# Editing a helical minibinder against a DUF302 protein

The site on this DUF302 domain-containing protein from Bacillota mixes aromatic rings and flexible methionines with charged lysines and glutamates. A binder must cover the oily surface without stranding polar groups, which give up their contacts with water when buried. Our 89-residue minibinder approaches this problem with its second and third helices.

Target sequence: MFDYTVSTSKDFETAVADLENALKERKFGVLWKLDMKEKLAEKGVDFAGQFKILEVCNPQKAKQALESNIKVGYFLPCKVVVYVEDGQTKMGTVRPSNMMNMIEGGVPENLAAEVDEILTGALNAAK

Starting binder: MDEEYARLLAAMRAFEANPDDGSRKEFQRQMLEFAKIAAAAYQRRREKKASGEYTAAAKKEFDDVMFEFTVRFGKALGAYMRVMDRLAQ

A model of the two together, with the target as the first chain:
């Protein structure tokens, strides 16, 4: 599957907070956040929805990936999203292994699978 | 980032129109080149934080670059994945 997406009964703000905590427990620091409504409002565009992007990095896994293939650095950090669709809060990511496979040479399958599992584990813990 | 995006779009359209090994590799190459914009933005932020120059204005500049990058790269990545998914059927 290209993405991994879960649904939760939590409201949007609770889901974001719980996802951030689950990522922190798994050694993922948040490097950048985007609140889509706030950003579009700054540009004069109304957006009624709730959509937030977090770019996150586990330094030890990033180091391993860069050591295996330095070009991976252009697709780091990992991105996770939280949004509301039809009244339902959802959280998801593009699987890091799918991004890494676009690079010639890729990364070792074990490393790709491990990063996928850590990130999907955070999503499952936060749902 | 306009010139980099024009090249990325051209490679995207070429791959969408004729999805062969050559157009796929060129599209991947242009996505990699475009991704350098975000890497450079993070590097500049890191440098300004280290020098104590990460002001509110610098933060806004970083956030604006990352927003524009995210929208444009997302369009390209979406197109890439849709074509690859069709080819796998």
């Amino acid at each position: 599957m290209f993405d991994y997406t879960v649904s939760t009964s939590k409201d949007f703000e609770t889901a974001v907070a719980d996802l951030e905590n689950a990522l922190k427990e798994r050694k993922f620091g948040v490097l950048w956040k985007l609140d889509m409504k706030e950003k579009l409002a700054e540009k004069g565009v109304d957006f009624a929805g709730q959509f937030k992007i977090l770019e996150v990095c586990n330094p030890q896994k990033a180091k391993q990936a860069l050591e295996s293939n330095i070009k991976v650095g252009y697709f780091l950090p990992c991105k996770v999203v939280v949004y509301v669709e039809d009244g339902q809060t959802k959280m998801g990511t593009v699987r890091p292994s799918n991004m890494m496979n676009m690079i010639e040479g890729g990364v070792p399958e074990n490393l790709a699978a491990e990063v996928d599992e850590i990130l999907t584990g955070a999503l499952n813990a936060a749902k | 980032m306009d010139e980099e995006y024009a090249r990325l779009l051209a490679a995207m359209r070429a791959f969408e129109a004729n999805p062969d090994d050559g157009s796929r590799k060129e599209f991947q190459r242009q996505m990699l080149e475009f991704a350098k914009i975000a890497a450079a933005a993070y590097q500049r932020r890191r440098e300004k934080k280290a020098s104590g120059e990460y002001t509110a204005a610098a933060k806004k500049e970083f956030d604006d670059v990352m927003f524009e990058f995210t929208v444009r790269f997302g369009k390209a990545l979406g197109a890439y994945m849709r074509v690859m998914d069709r080819l796998a059927q």

All structures and binding outcomes here are computed predictions, not measurements. Each variant is compared with the parent sequence, meaning the best design so far, and edits are always to the binder.

## Aspartate 64 to asparagine, phenylalanine 73 to methionine

In helix 3, Asp64 forms a salt bridge with target Lys39 while sitting near the like charge of Glu42. Phe73 rests against target Phe75 and Met99. Carrying both edits, the binder is predicted to bind less well than the parent sequence.

Asn64 hydrogen-bonds to Lys39, and binder Glu68 gains a salt bridge with target Lys43, but Met73 finds no lasting contact. Lost charge pairing or lost aromatic packing could be responsible. Neither edit is kept.

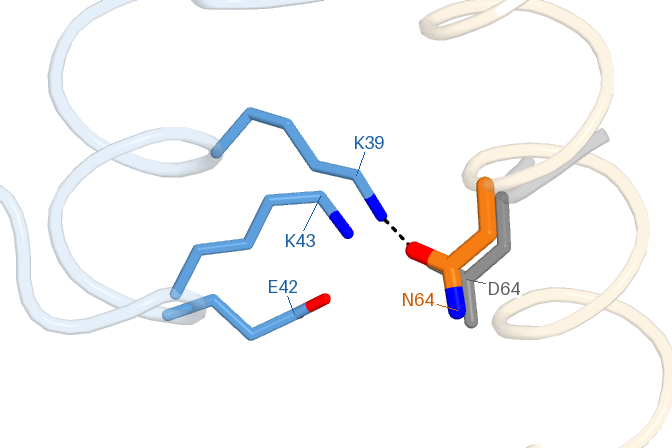
Aspartate 64 to asparagine near target Lys39, Glu42 and Lys43, with the old side chain gray, the new one orange and target residues blue. Only one of the repeated predictions is pictured each time, with dashes for its possible hydrogen bonds; only those that persist from model to model count as bonds in the text.

## Methionine 31 to isoleucine, phenylalanine 73 to valine

Met31, in helix 2, lies against target Met102, while Phe73 covers target Phe75 and Met99. These edits make predicted binding much weaker.

The complex has no reliable arrangement, so new contacts cannot be read. Both replacements remain hydrophobic, but their shorter, branched side chains may not reach the target. Both are dropped.

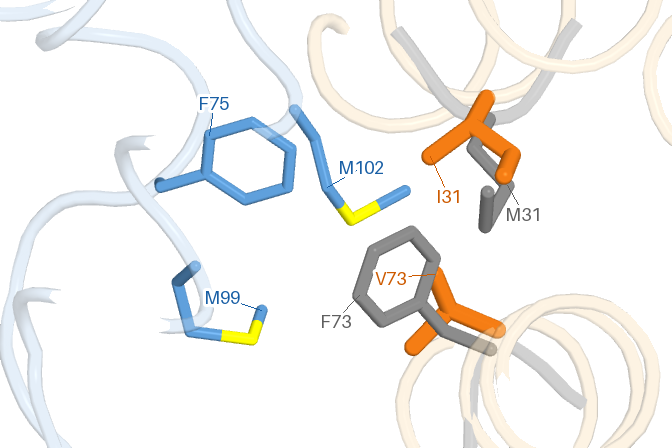
Methionine 31 to isoleucine and phenylalanine 73 to valine, with target Phe75, Met99 and Met102.

## Arginine 45 to serine

Arg45 reaches from helix 2 to hydrogen-bond with the backbone of target Leu31. Evaluated computationally, this edit hurts binding severely.

The binder's placement becomes uncertain. Serine can donate a hydrogen bond, but probably cannot span the distance that arginine does. Arg45 stays.

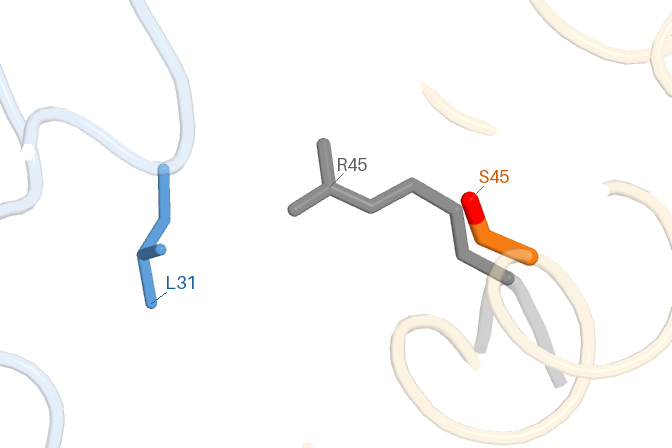
Arginine 45 to serine beside target Leu31.

## Methionine 31 to glutamate, leucine 77 to tyrosine

Met31 and Leu77 meet target Met102 from different helices, and Leu77 also touches target Met99. The pair of edits is expected to weaken binding greatly.

No dependable complex emerges. Glutamate brings charge to an oily patch and tyrosine adds bulk, either of which could disrupt it. Both are discarded.

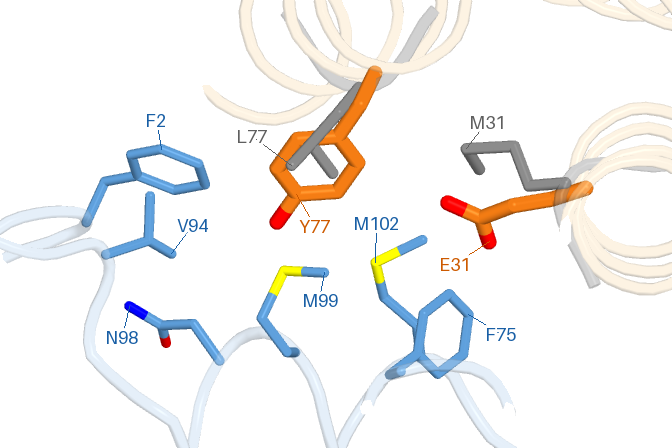
Leucine 77 to tyrosine and methionine 31 to glutamate, laid onto the parent's pose near target Phe75, Met99 and Met102.

## Tyrosine 42 to aspartate, phenylalanine 67 to tyrosine

Tyr42, in helix 2, nestles against target Leu31, Trp32 and Pro77 and hydrogen-bonds to Glu55. Phe67, in helix 3, contacts target Leu34, Met36, Lys39 and Lys43. Against the parent sequence, the prediction is far worse.

The docking is unreliable. Aspartate removes a ring and would bring negative charge near Glu55, while the added hydroxyl at 67 may lack room. Neither edit survives.

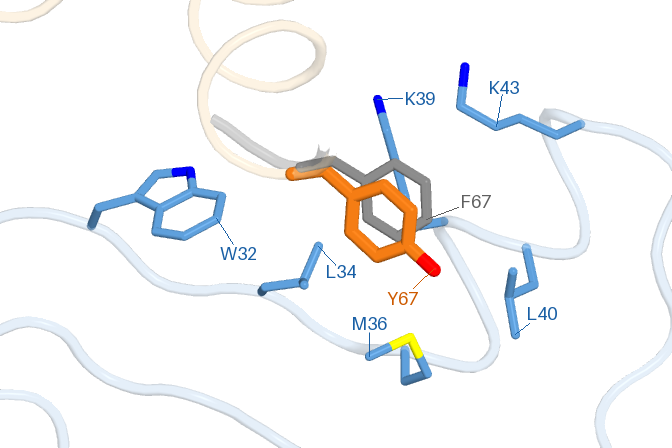
Phenylalanine 67 to tyrosine, laid onto the parent's pose among target Leu34, Met36, Lys39 and Lys43.

## Tyrosine 42 to methionine, arginine 45 to isoleucine

These residues sit about a helical turn apart, with Tyr42 hydrogen-bonding to target Glu55 and Arg45 to the target's Leu31 backbone. With both replaced, the binder is greatly impaired in predicted binding.

It has no well-defined position on the target. Neither new side chain can recreate those hydrogen bonds, which suggests that hydrophobicity alone is insufficient here. The parent sequence stands.

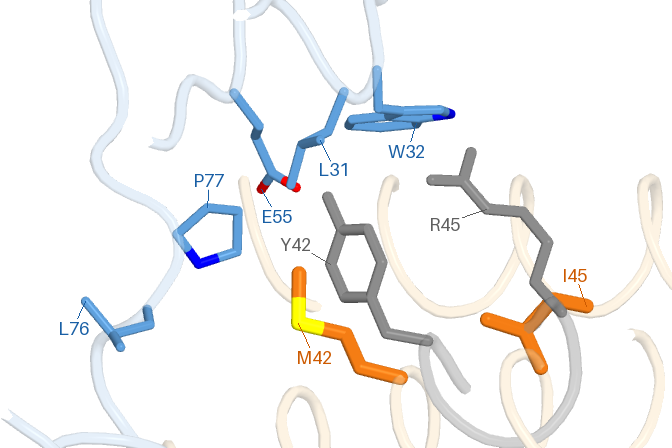
Tyrosine 42 to methionine and arginine 45 to isoleucine, near target Leu31, Trp32, Glu55 and Pro77.

## Alanine 38 to serine

Ala38, in helix 2, has no consistent contact with the target. This edit makes predicted binding stronger.

Ser38 also stays clear of the target, although binder Met81 now reaches target Val94. A subtle shift of the helices is possible, but the contacts do not establish a cause. Ser38 joins the parent sequence.

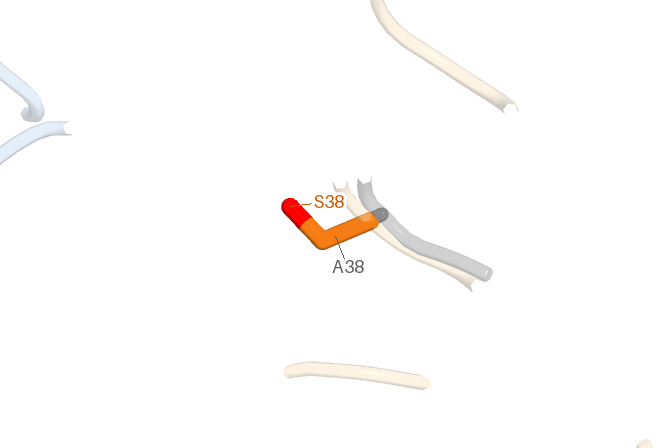
Alanine 38 to serine, with no target residue close enough to draw.

## Glutamine 28 to serine, arginine 45 to tyrosine, phenylalanine 67 to tyrosine

Gln28, in helix 2, leans on target Met102. Arg45 holds the target's Leu31 backbone, and Phe67 occupies the patch around target Leu34 and Met36. In the modelling, this combination hurts binding badly.

No trustworthy structure results. Losing Arg45 was already damaging with serine and might suffice here, so we learn little about the other edits. All are dropped.

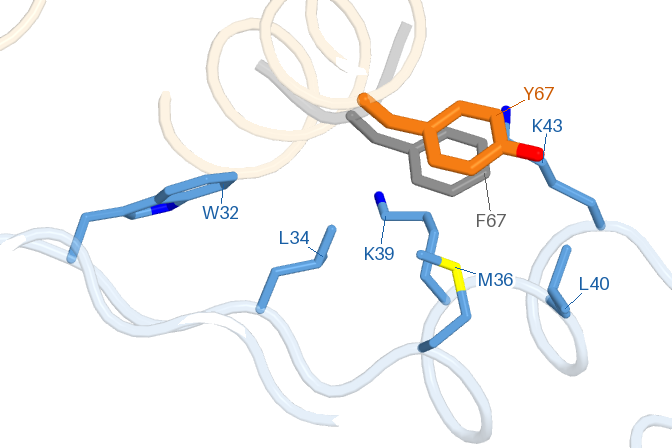
Phenylalanine 67 to tyrosine, with target Leu34, Met36, Lys39 and Lys43.

## Alanine 35 to glycine, lysine 75 to tyrosine, aspartate 85 to glutamate

Ala35, in helix 2, sits against target Tyr74 and Phe75. In helix 3, Lys75 makes no regular target contact and Asp85 grazes target Phe2. Together the edits are expected to improve binding.

Gly35 only brushes Tyr74, binder Tyr75 stays off the target, and Glu85 still grazes Phe2. However, binder Met31 gains target Phe75, and binder Leu32 gains target Ile103. Glycine usually destabilizes helices, but removing a methyl group may let this one settle closer. The edits are carried forward together, with individual credit unresolved.

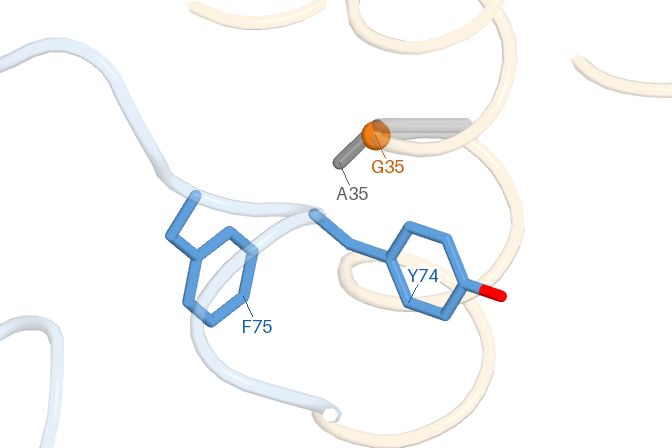
Alanine 35 to glycine beside target Tyr74 and Phe75.

## Tyrosine 42 to serine, threonine 70 to tryptophan

Tyr42 lies against target Trp32 and bonds to Glu55. From helix 3, Thr70 lightly touches those same residues, along with target Ile53 and Lys79. The predicted comparison with the parent sequence comes out far worse.

The binding geometry is unresolved. Serine probably leaves a gap where the ring was, and tryptophan may overfill threonine's space. Both edits are set aside.

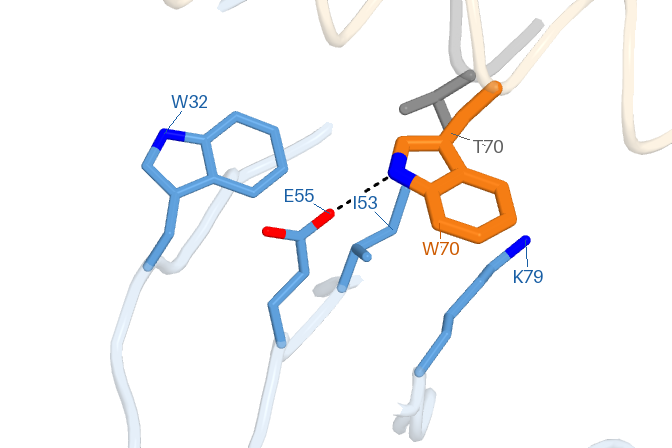
Threonine 70 to tryptophan among target Trp32, Ile53, Glu55 and Lys79.

## Glutamine 43 to alanine

Gln43 follows Tyr42 in helix 2 but makes no persistent target contact. Carrying alanine, the binder is essentially unchanged in predicted binding.

Ala43 makes none either. Consecutive helical residues point about 100 degrees apart, so a neighbor of an interface residue can contribute little. The parent sequence keeps Gln43.

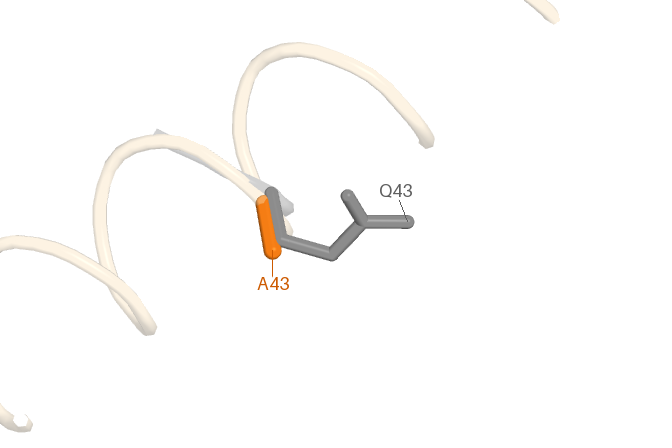
Glutamine 43 to alanine, with no target residue within drawing range.

## Tyrosine 42 to phenylalanine, aspartate 63 to asparagine, glutamate 68 to arginine

Tyr42 offers its hydroxyl to target Glu55. In helix 3, Asp63 hydrogen-bonds to target Trp32 and Glu68 skims target Lys43. These edits make computed binding much weaker.

The model cannot place the binder with confidence. Phenylalanine keeps the ring but loses the hydrogen bond, while the other edits make the surface more positive near target lysines. Either effect could matter, and no edit is retained.

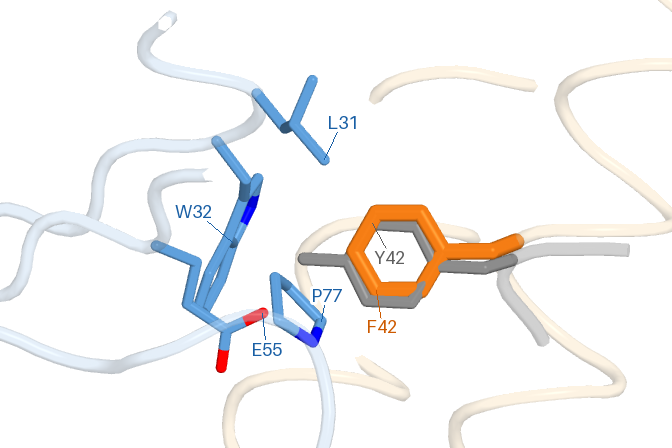
Tyrosine 42 to phenylalanine, with target Leu31, Trp32, Glu55 and Pro77.

## Aspartate 21 to glutamate, glutamine 28 to valine

Early in helix 2, Asp21 has no stable target contact, while Gln28 rests on target Met102. On evaluation, the pair helps predicted binding.

Glu21 remains out of contact and Val28 keeps the packing on Met102. A nonpolar side chain plausibly suits methionine better than an amide does, though the edits are not tested separately. The gain comes despite binder Lys60 now approaching the like charge of target Lys39. Both edits enter the parent sequence.

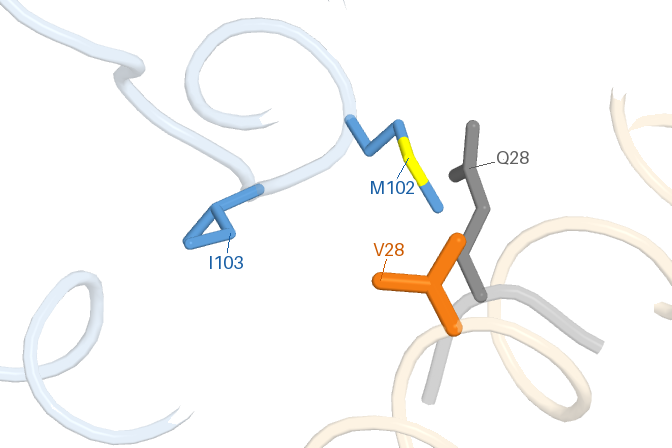
Glutamine 28 to valine near target Met102 and Ile103.

## Glycine 35 to alanine, aspartate 63 to asparagine

Gly35 makes only glancing contact with target Tyr74, and Asp63 accepts a hydrogen bond from target Trp32. These edits are expected to weaken binding.

Ala35 again meets target Tyr74 and Phe75, and Asn63 preserves the hydrogen bond. Binder Lys60 moves away from target Lys39, but binder Met31 loses Phe75. This fits the idea that a methyl group at 35 holds the helix away, although the lost charge at 63 may also count. Gly35 and Asp63 stay.

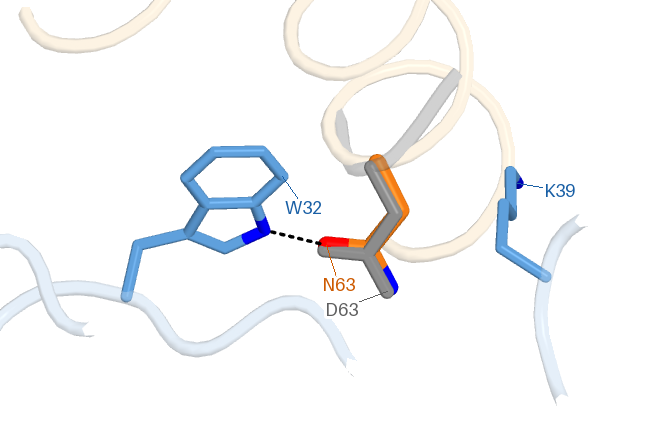
Aspartate 63 to asparagine beside target Trp32 and Lys39.

## Threonine 70 to valine

In the current parent sequence, Thr70 sits against target Trp32. Swapping it for valine gives a roughly equivalent binding prediction.

Val70 keeps Trp32 and adds target Ile53. The side chains have nearly the same shape, and any packing gain may be offset by losing a hydroxyl near target Glu55 and Lys79. Thr70 is retained.

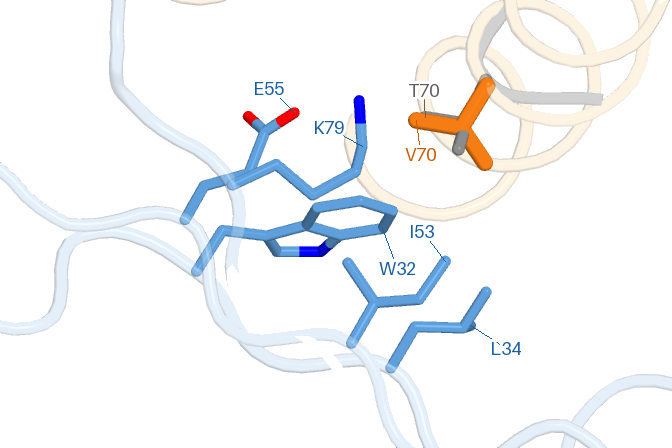
Threonine 70 to valine, with target Trp32, Ile53, Glu55 and Lys79.

## Lysine 36 to arginine

Lys36, in helix 2, lies along target Tyr74. With arginine there, the binder is predicted to bind about as well as the parent sequence.

Arg36 makes the same contact. Both residues offer a long chain with a positive tip, which seems to suit the ring equally well. Lys36 remains.

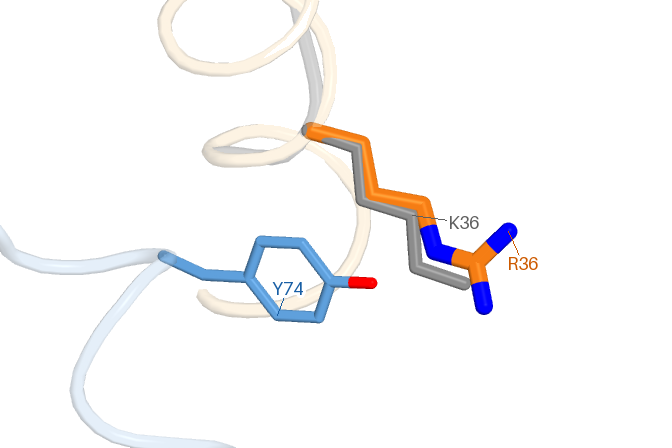
Lysine 36 to arginine beside target Tyr74.

## Phenylalanine 67 to proline

Phe67 fills the space bordered by target Leu34, Met36, Lys39 and Lys43. Proline makes modelled binding far weaker.

No convincing complex forms in the prediction. Proline removes the aromatic ring and lacks the backbone NH that a helix needs, so both packing and helix shape probably suffer. The edit is rejected.

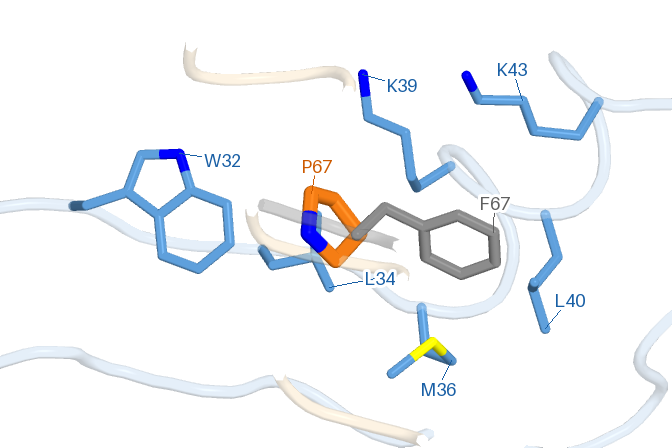
Phenylalanine 67 to proline among target Leu34, Met36, Lys39 and Lys43.

## Methionine 66 to tyrosine, methionine 81 to leucine

In helix 3, Met66 presses on target Trp32, and Met81 on target Phe2 and Val94. When modelled, these edits hurt binding substantially.

The binder's orientation becomes doubtful. A rigid tyrosine may crowd Trp32, or leucine may lack methionine's reach. Both methionines stay.

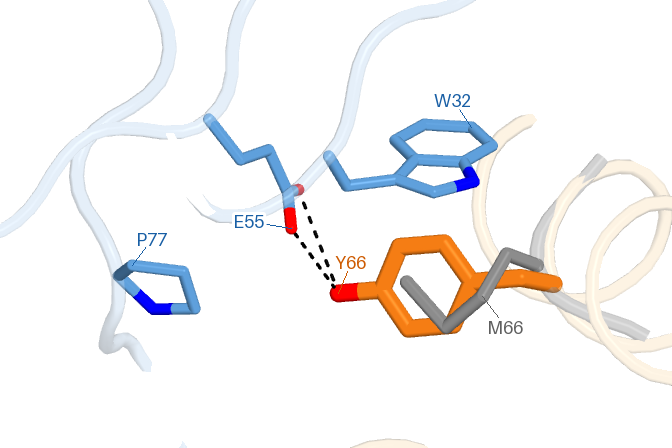
Methionine 66 to tyrosine near target Trp32, Glu55 and Pro77.

## Arginine 24 to glutamine, arginine 45 to methionine

From opposite ends of helix 2, Arg24 and Arg45 hydrogen-bond to the target backbone at Met102 and Leu31, respectively. Replacing them is expected to weaken binding.

Neither Gln24 nor Met45 holds a target contact, so the lost hydrogen bonds are a likely cause. The drop is smaller than with serine at 45, suggesting that side-chain length or helix stability matters there too. Both arginines are kept.

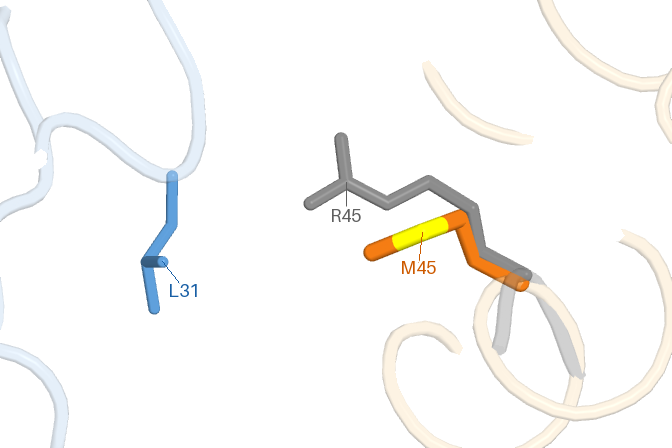
Arginine 45 to methionine beside target Leu31.

## The resulting binder

The best design combines aspartate 21 to glutamate, glutamine 28 to valine, alanine 35 to glycine, alanine 38 to serine, lysine 75 to tyrosine and aspartate 85 to glutamate. Its interface is confidently modelled, and its predicted binding is far better than that of the starting binder.

Final binder: MDEEYARLLAAMRAFEANPDEGSRKEFVRQMLEFGKISAAAYQRRREKKASGEYTAAAKKEFDDVMFEFTVRFGYALGAYMRVMERLAQ

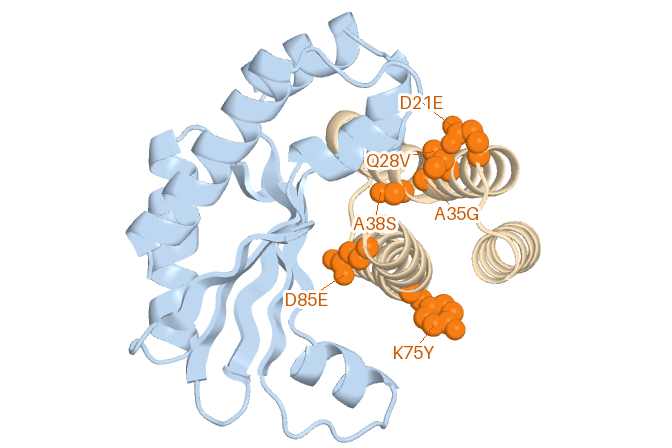
The final complex, with the target pale blue, the binder pale orange and side chains that differ from the start as orange spheres.

## What this target wants from a binder

Around target Leu31 and Trp32, the predictions favor packing combined with well-placed hydrogen bonds: binder Tyr42 reaching target Glu55, Arg45 reaching the Leu31 backbone, and Asp63 and Met66 meeting Trp32. Nearby, they favor binder Phe67 against target Leu34 and Met36, with acidic Asp64 facing target Lys39 and Lys43. The evidence is most direct for Arg45 and Phe67. Tyr42 is never replaced alone, though every variant lacking it fares much worse.

Across target Phe75, Met99 and Met102, the predictions favor nonpolar side chains at binder positions 28, 31, 32, 73 and 77, with glycine at 35 and Arg24 bonding to the target backbone. Binder Met81 extends this surface to target Phe2 and Val94. Positions 36, 43 and 70 tolerate arginine, alanine and valine, respectively.

The predictions argue against shortening Arg45 or putting proline at 67. More tentatively, since these edits come in groups, they discourage charge on the oily patch, shorter or nonaromatic replacements for Phe73, and large rings at 66, 70 or 77.